The target is the glycine cleavage system H protein from Bdelloidea: MSFIFPLRHCSRLLLLNNQIPRFFSVSSAVLQNTSTSDFERYYTKKHEWLNIIDKNSNEVRIGISDYAQQALGEVVYCELPTIGTKYKKSDSFATLESVKAVSDCYMPIDGEITEINEKLKEEASLINKSPYEQGWLAQAKVDDKNIKDIEKSLMNEKQYQQYIKGELDNEKAT

The starting binder is a nanobody (VHH) of 113 residues: EVQLVESGGGVVQPGGSLRLSCVASRIDFRSNSFAWYRQTPGNQRDWLATIAYSGDTYYADSVKGRFTVSRDNAKNTVYLQMNSLRPEDTALYYCRDSEYLYWGQGTLVTVSS

Co-folded model of the target and the binder:
Amino acid sequence: MSFIFPLRHCSRLLLLNNQIPRFFSVSSAVLQNTSTSDFERYYTKKHEWLNIIDKNSNEVRIGISDYAQQALGEVVYCELPTIGTKYKKSDSFATLESVKAVSDCYMPIDGEITEINEKLKEEASLINKSPYEQGWLAQAKVDDKNIKDIEKSLMNEKQYQQYIKGELDNEKAT
Amino acid sequence: EVQLVESGGGVVQPGGSLRLSCVASRIDFRSNSFAWYRQTPGNQRDWLATIAYSGDTYYADSVKGRFTVSRDNAKNTVYLQMNSLRPEDTALYYCRDSEYLYWGQGTLVTVSS
């Protein structure tokens, strides 16, 4: 039996994103056969990402994009939410402190925090080193309705890549 | 592959207590967090409690004060102590690791009135 499905999906994403190592697509698919690598990632205009991680519990993981971590610089401290806290879309749920700035992170969707990435307390720079894998911030339970309608409120990978390309072009033109 | 095995489920009267166990293997237990969930027929799995690798614990409002999560790093085991059980607590109980998101197969708790 082959675990090619996650690899083929990841391979297309890797062709669009040169920063992801090729061995990760293969090895992560094998190690995480029910993992987040099988699900499409969604984005806000403020550069938070959301990945549906578990259909049984309607849970998502949330972090900041590779574009955002590059702009923010090396993260040295993060204030993570308390597990059990309920947030509305656009509420600030986390604060990141880098060598350059302090930035808030906003909830992409209504949810209740069910997990936080405790490893960031010891190594906040995981947000820079591994923004989509080890550098996630929080995990939240969301309503079925919001999951089913996720593409109405959030950007998929293609839309996000077009969005950040437009922002880069505007920065160069100004 | 991560393997989680729940045990300790059974039939108990209202007001009773049970302790569930979750034995984890093929995972770096000390560096991982674990959570307990429960599921009734036709519903999603509901989050109940989380225990961080640091030992910090967190609870859903529905079980706070009645349930206690704990861990034994030497035995690679997570526990859920359930006290003051109610008929509404009847469910299939699962543990899950927080890093790789593997589920156990579940253990049934029945609280009969």

Residues are numbered sequentially along each chain, without an antibody numbering scheme. All structures and outcomes here are computed predictions, and none has been measured.

The site is largely polar. It includes the target's strand and loop from Ile53 to Arg61, a loop bearing Ile83, a strand through Thr114 and Glu115, and a helix carrying Glu118 and Lys119. The starting binder, which is the first lead, meets it with CDR2, CDR3 and framework residues such as Tyr37, Arg45, Trp47 and Trp103.

## Candidate 1: Y58D

Y58D, in CDR2, is predicted to be harmless, with no clear gain. The binder's Tyr58 rests against target Ile83, and aspartate keeps that contact. Elsewhere, binder Trp103 loses its hydrogen bond to target Asp54, while binder Ser31 and Tyr37 gain bonds to target Lys119 and Gln139. These changes may offset one another, and the lead stays as it is.

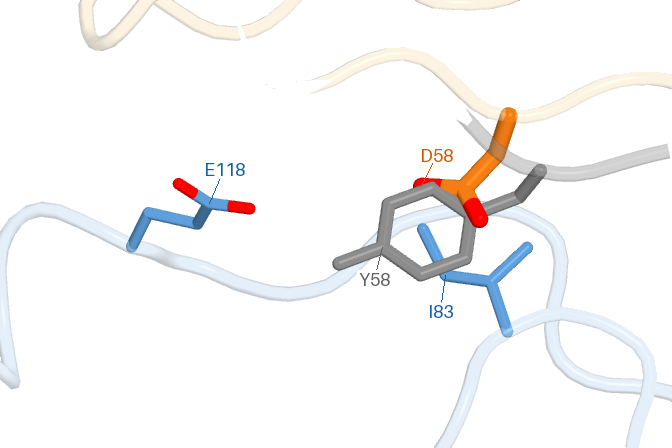
Y58D near target Ile83 and Glu118, with the old side chain gray, the new one orange and the target's residues blue. Throughout, dashed lines are the polar contacts of just the one model drawn; the text goes by what most predictions agree on, which may be fewer bonds.

## Candidate 2: Y53W/D56Y

With Y53W/D56Y, predicted affinity falls sharply. In the current lead's CDR2, Tyr53 lies against target Glu118 and Asp56 has no stable partner. The candidate cannot be placed on the target with confidence. Two larger side chains may crowd the loop, but their effects cannot be separated.

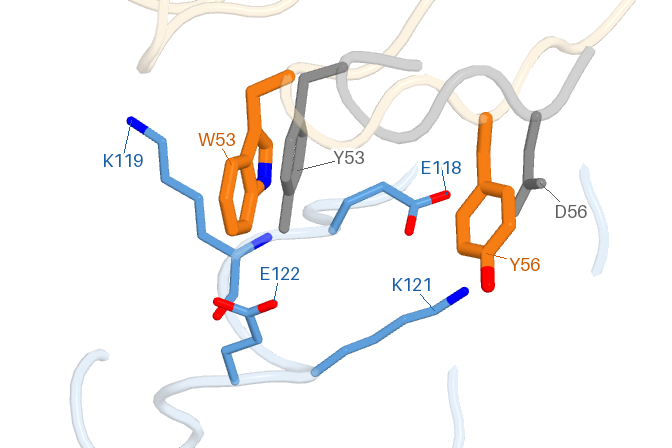
Y53W/D56Y with target Glu118, Lys119, Lys121 and Glu122.

## Candidate 3: L101Y

L101Y is predicted to weaken binding greatly. Leu101, in CDR3, makes a hydrophobic contact with target Ile53, and with tyrosine no reliable binding position emerges. A long, rigid ring may not fit where a branched aliphatic side chain does.

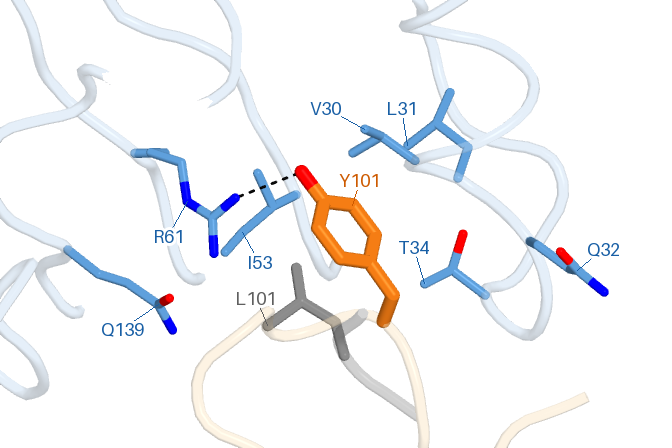
L101Y among target residues including Ile53, Arg61 and Gln139.

## Candidate 4: A52S

The predicted effect of A52S is positive. Alanine and serine at this CDR2 position both only graze target Glu118, so the contacts do not explain the gain. A small hydroxyl may simply suit the polar surroundings. This candidate becomes the current lead.

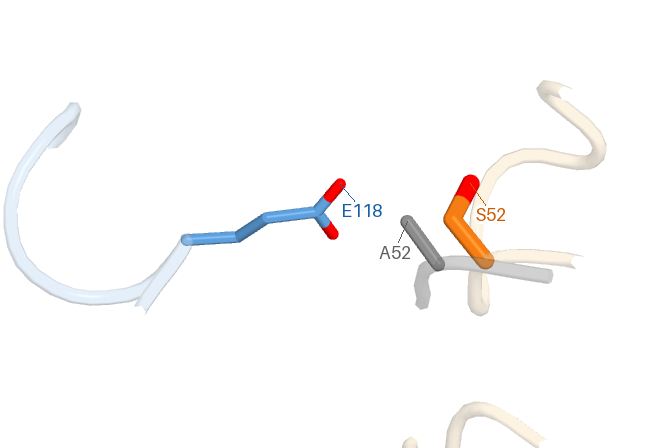
A52S beside target Glu118.

## Candidate 5: T50F/S52N

T50F/S52N leaves predicted affinity about level. In CDR2, Thr50 touches target Ile83 and hydrogen-bonds to the backbone of target Thr114. Phenylalanine keeps the Ile83 contact and reaches target Glu115, but has no hydroxyl for that bond. Asn52 forms a hydrogen bond to target Glu118, which serine only brushes.

The binder also repositions, giving its Arg96 a salt bridge to target Glu115 but bringing it close to the like-charged target Arg61. Gains and losses may cancel, and neither swap is carried forward.

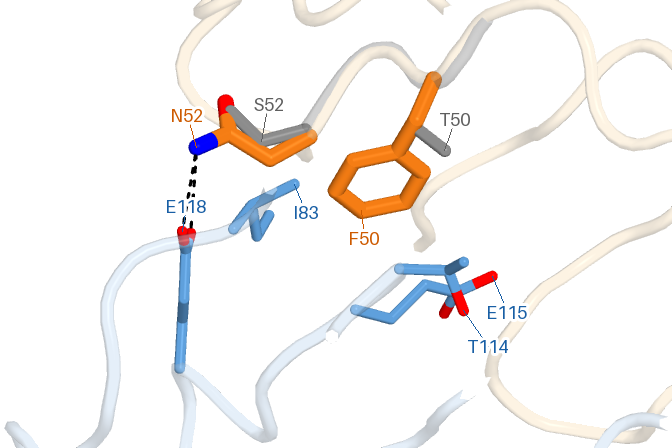
T50F/S52N with target Ile83, Thr114, Glu115 and Glu118, the old binder overlaid on the new pose.

## Candidate 6: S52F

S52F makes a much poorer predicted binder. Serine sits just within reach of target Glu118, whereas the phenylalanine version has no dependable placement. A position with little contact may still have little room, particularly for a nonpolar ring beside a carboxylate.

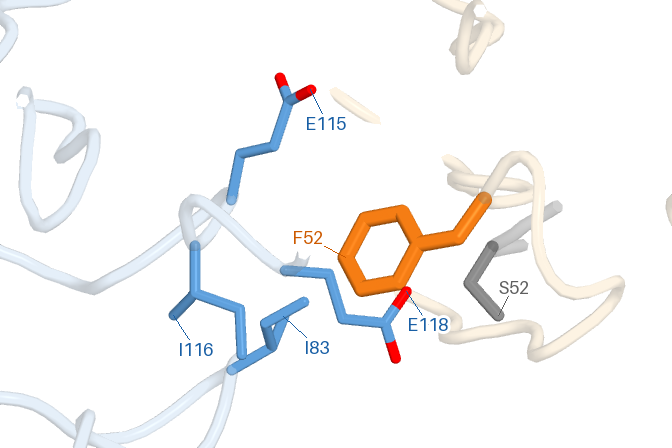
S52F near target Ile83, Glu115, Ile116 and Glu118.

## Candidate 7: Y53T/S98I

Y53T/S98I is predicted to be harmful. Where the binder's Tyr53 leans on target Glu118, threonine hydrogen-bonds to it through both backbone and side chain. In CDR3, Ile98 keeps serine's backbone bond to target Arg61 and adds contact with target Trp136, but loses the hydrogen bond to target Glu115. A nonpolar group against that acid could be costly, although this pair alone cannot show which swap is responsible.

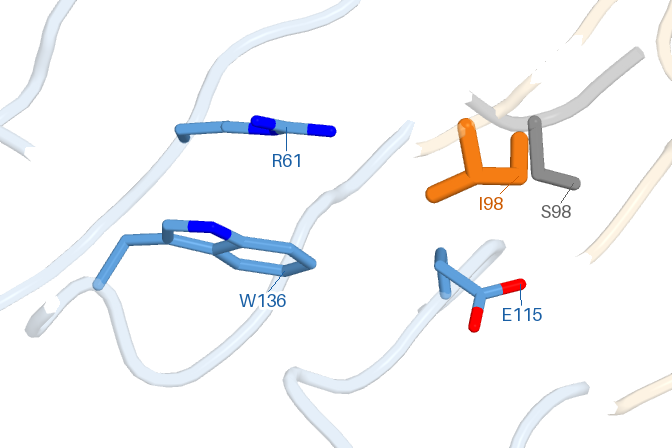
The S98I swap with target Arg61, Glu115 and Trp136.

## Candidate 8: Y53V/Y58E

Predicted affinity drops steeply with Y53V/Y58E. The current lead's Tyr53 contacts target Glu118, and its Tyr58 contacts target Thr82 and Ile83. With both rings gone, the complex cannot be modelled with confidence. Valine offers the glutamate no side-chain hydrogen bond, and Glu58 brings a charge toward Ile83. Since aspartate is tolerated at binder position 58, however, charge alone is an unconvincing explanation.

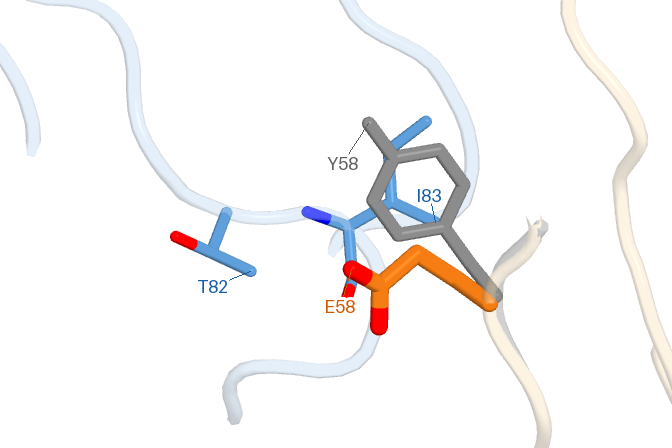
The Y58E swap near target Thr82 and Ile83, with the variant overlaid on the earlier design's pose.

## Candidate 9: D28N/Y53R

D28N/Y53R is predicted to strengthen binding. Position 28, in CDR1, has no lasting target contact with either residue. Arg53 keeps tyrosine's contact with target Glu118, adds hydrogen bonds involving the backbone of each residue, and forms a salt bridge to target Glu122. Binder Ser33 also gains a hydrogen bond to target Glu115.

A positive side chain suits this acidic stretch, making Arg53 the likelier contributor, though it is not tested alone. Both swaps enter the current lead.

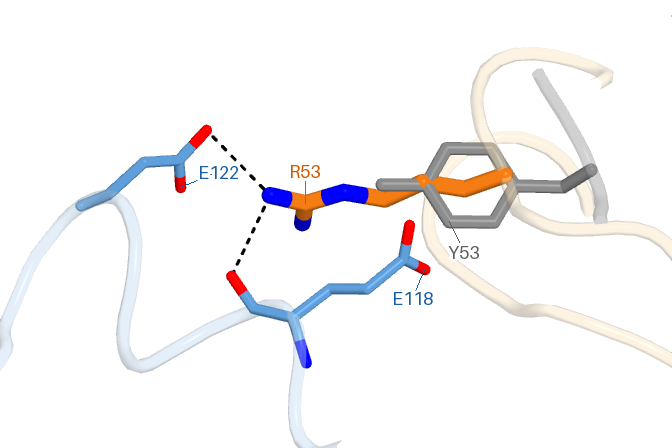
The Y53R swap with target Glu118 and Glu122.

## Candidate 10: N28D/R53T

Predicted affinity rises with N28D/R53T, and this candidate becomes the current lead. Binder position 28 returns to aspartate, still without a stable partner. Thr53 gives up the salt bridge to target Glu122 but stays against target Glu118, bonding to it through backbone and hydroxyl. A short polar residue may hold that geometry more readily than a flexible arginine.

This design differs from candidate 4 only by Y53T, which isolates that swap as a predicted gain. It differs from candidate 7 only at position 98, which traces that earlier loss to S98I.

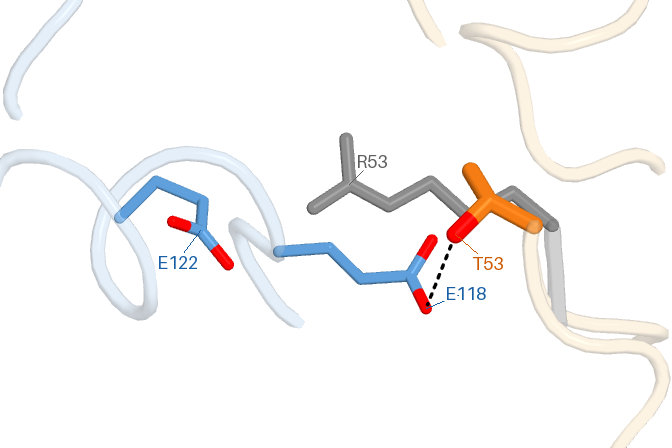
The R53T swap with target Glu118 and Glu122.

## Candidate 11: R96Y/S98D

R96Y/S98D has a strongly negative predicted effect. In the current lead's CDR3, Arg96 forms salt bridges with target Asp54 and Glu59, while Ser98 bonds through its backbone to target Arg61 and lies against target Glu115. The candidate yields no trustworthy arrangement. Removing a positive charge and adding a negative one could each hurt on this acid-rich surface.

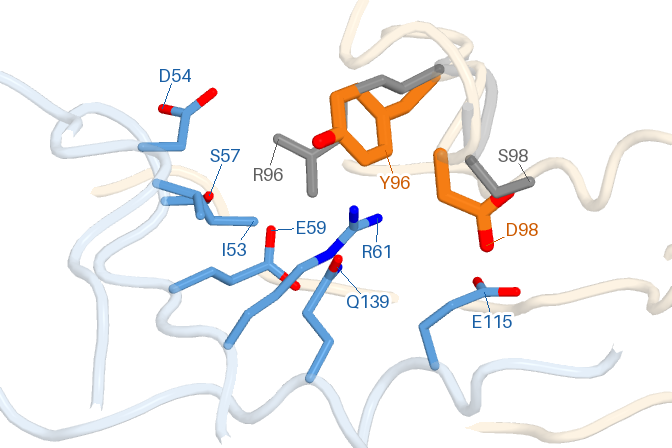
R96Y/S98D near target Asp54, Glu59, Arg61 and Glu115, with the variant overlaid on the earlier design's pose.

## Candidate 12: R96P/L101R

R96P/L101R is a far poorer predicted binder. Pro96 loses the salt bridges to target Asp54 and Glu59, and Arg101 loses leucine's contacts with target Ile53 and Arg61. Neither finds a stable new partner. The binder moves, and its Trp103 lets go of target Asp54 and Ser57. Proline may distort CDR3, and arginine may be repelled by target Arg61, but the share of each is unknown.

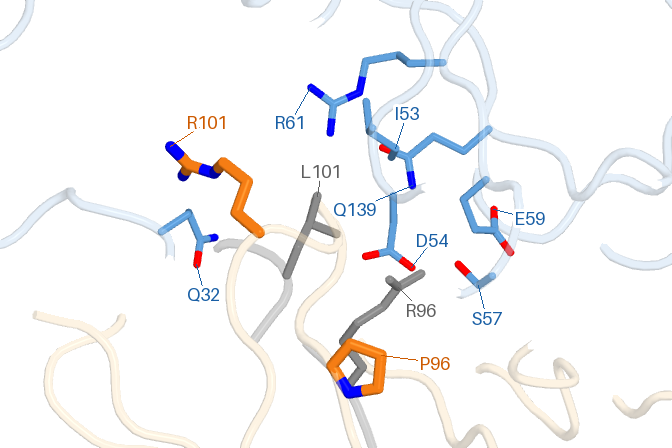
R96P/L101R with target Ile53, Asp54, Glu59 and Arg61 among the residues drawn.

## Candidate 13: S52D

S52D is predicted to weaken binding. It replaces serine's faint contact with a carboxylate close to target Glu118. Repulsion between the two acids probably outweighs a new contact between binder Tyr102 and target Asn33.

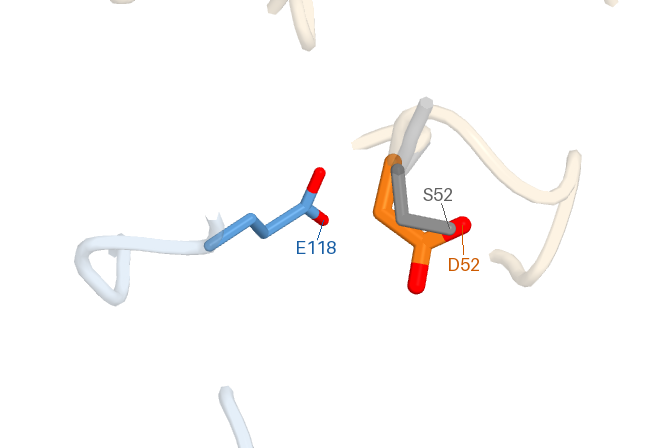
S52D beside target Glu118.

## Candidate 14: S98H

With S98H, predicted affinity falls. The binder's histidine keeps the backbone bond to target Arg61 and the contact with target Glu115, and it also reaches target Trp136. Isoleucine does the same and also fares worse than serine, which suggests that extra bulk here costs more than the added contact returns.

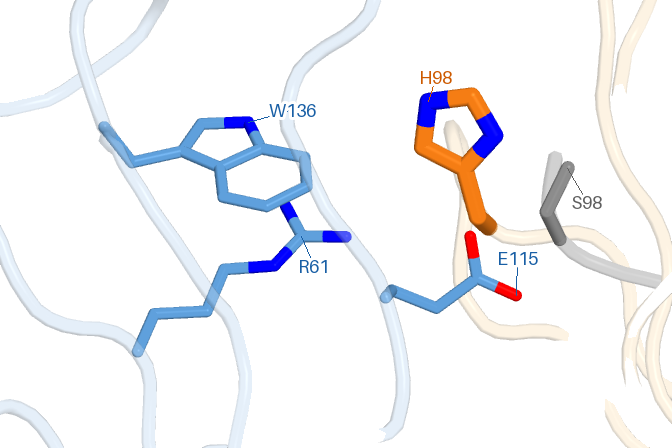
S98H with target Arg61, Glu115 and Trp136.

## Candidate 15: T50Y

T50Y is predicted to be very harmful. The binder's tyrosine touches target Ile83 and Glu115 but forfeits threonine's bond to the target Thr114 backbone. The binder shifts, pulling its Trp47 off target Ile83 and Gly84 and breaking its Ser33 bond to target Glu115. As in candidate 5, binder Arg96 gains a salt bridge to Glu115 while nearing target Arg61.

Both aromatic swaps at position 50 thus accompany a displaced binder. The phenylalanine candidate may fare better because its ring lacks the hydroxyl or because Asn52 compensates.

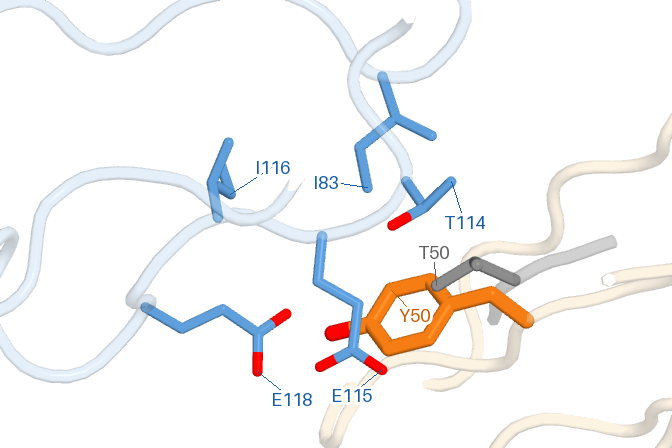
T50Y near target Ile83, Thr114, Glu115, Ile116 and Glu118.

## Candidate 16: S98D

S98D lowers predicted affinity sharply. The binder's backbone bond to target Arg61 survives, but aspartate puts a negative charge near target Glu115 and Glu118, and the binder changes position. Repulsion is the likely cause. This swap could account for the loss in candidate 11 by itself, so that result says little about R96Y.

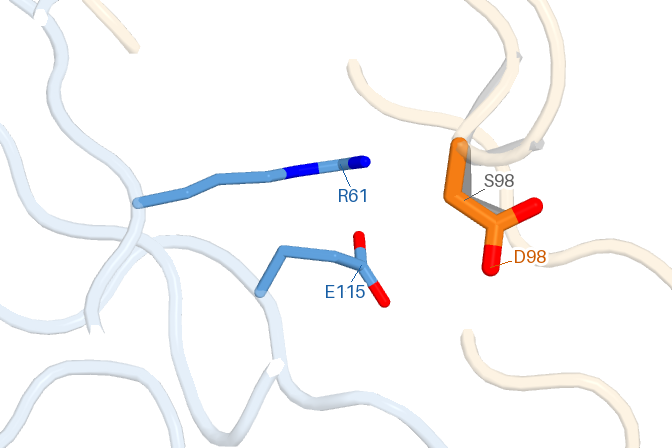
S98D with target Arg61 and Glu115, the old binder overlaid on the new pose.

## Candidate 17: E99R

The predicted effect of E99R is large and negative. Glu99, in CDR3, forms a salt bridge with target Lys119. Arginine puts a like charge there instead, and the binder settles differently. Although acids dominate the site, this position appears to need a negative charge.

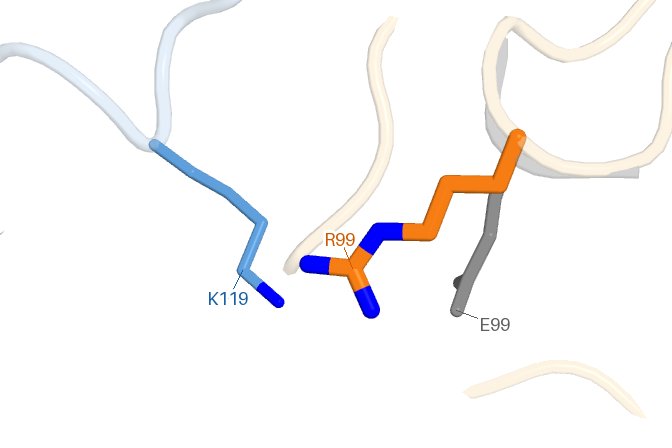
E99R beside target Lys119, the old binder overlaid on the new pose.

## The final design

The best design overall is candidate 10: EVQLVESGGGVVQPGGSLRLSCVASRIDFRSNSFAWYRQTPGNQRDWLATISTSGDTYYADSVKGRFTVSRDNAKNTVYLQMNSLRPEDTALYYCRDSEYLYWGQGTLVTVSS

It differs from the start by A52S/Y53T, both in CDR2. It is a far better predicted binder than the start, with a confidently modelled interface.

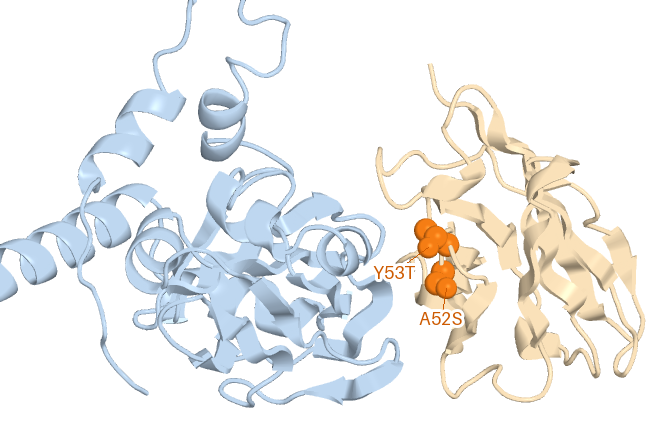
The whole final complex, with the target pale blue, the binder pale orange and the side chains changed by A52S/Y53T as orange spheres.

## What this target wants

In CDR2, the predictions favor small, neutral, polar side chains: Ser52 beside target Glu118, Thr53 hydrogen-bonded to it, and Thr50 bonded to the target Thr114 backbone. Arginine is a workable but less favored choice at binder position 53, and position 58 tolerates aspartate in the starting design.

In CDR3, they favor matching each local charge, with Glu99 opposite target Lys119 and Arg96 opposite target Asp54 and Glu59, although Arg96 is only changed in pairs. Binder position 98 does best as a small, uncharged serine beside target Glu115, and position 101 as leucine against target Ile53.

The framework carries much of the remaining modelled interface. Binder Tyr37, Gln44, Arg45 and Trp103 grip the target from Asp54 to Glu59, binder Trp47 covers target Ile83 and Thr114, and binder Asp61 pairs with target Lys86. None is swapped here, so the case for keeping them rests on contacts alone.

The predictions disfavor acids at binder positions 52 and 98, arginine at 99, tyrosine at 50 or 101, phenylalanine at 52, and added bulk at 98.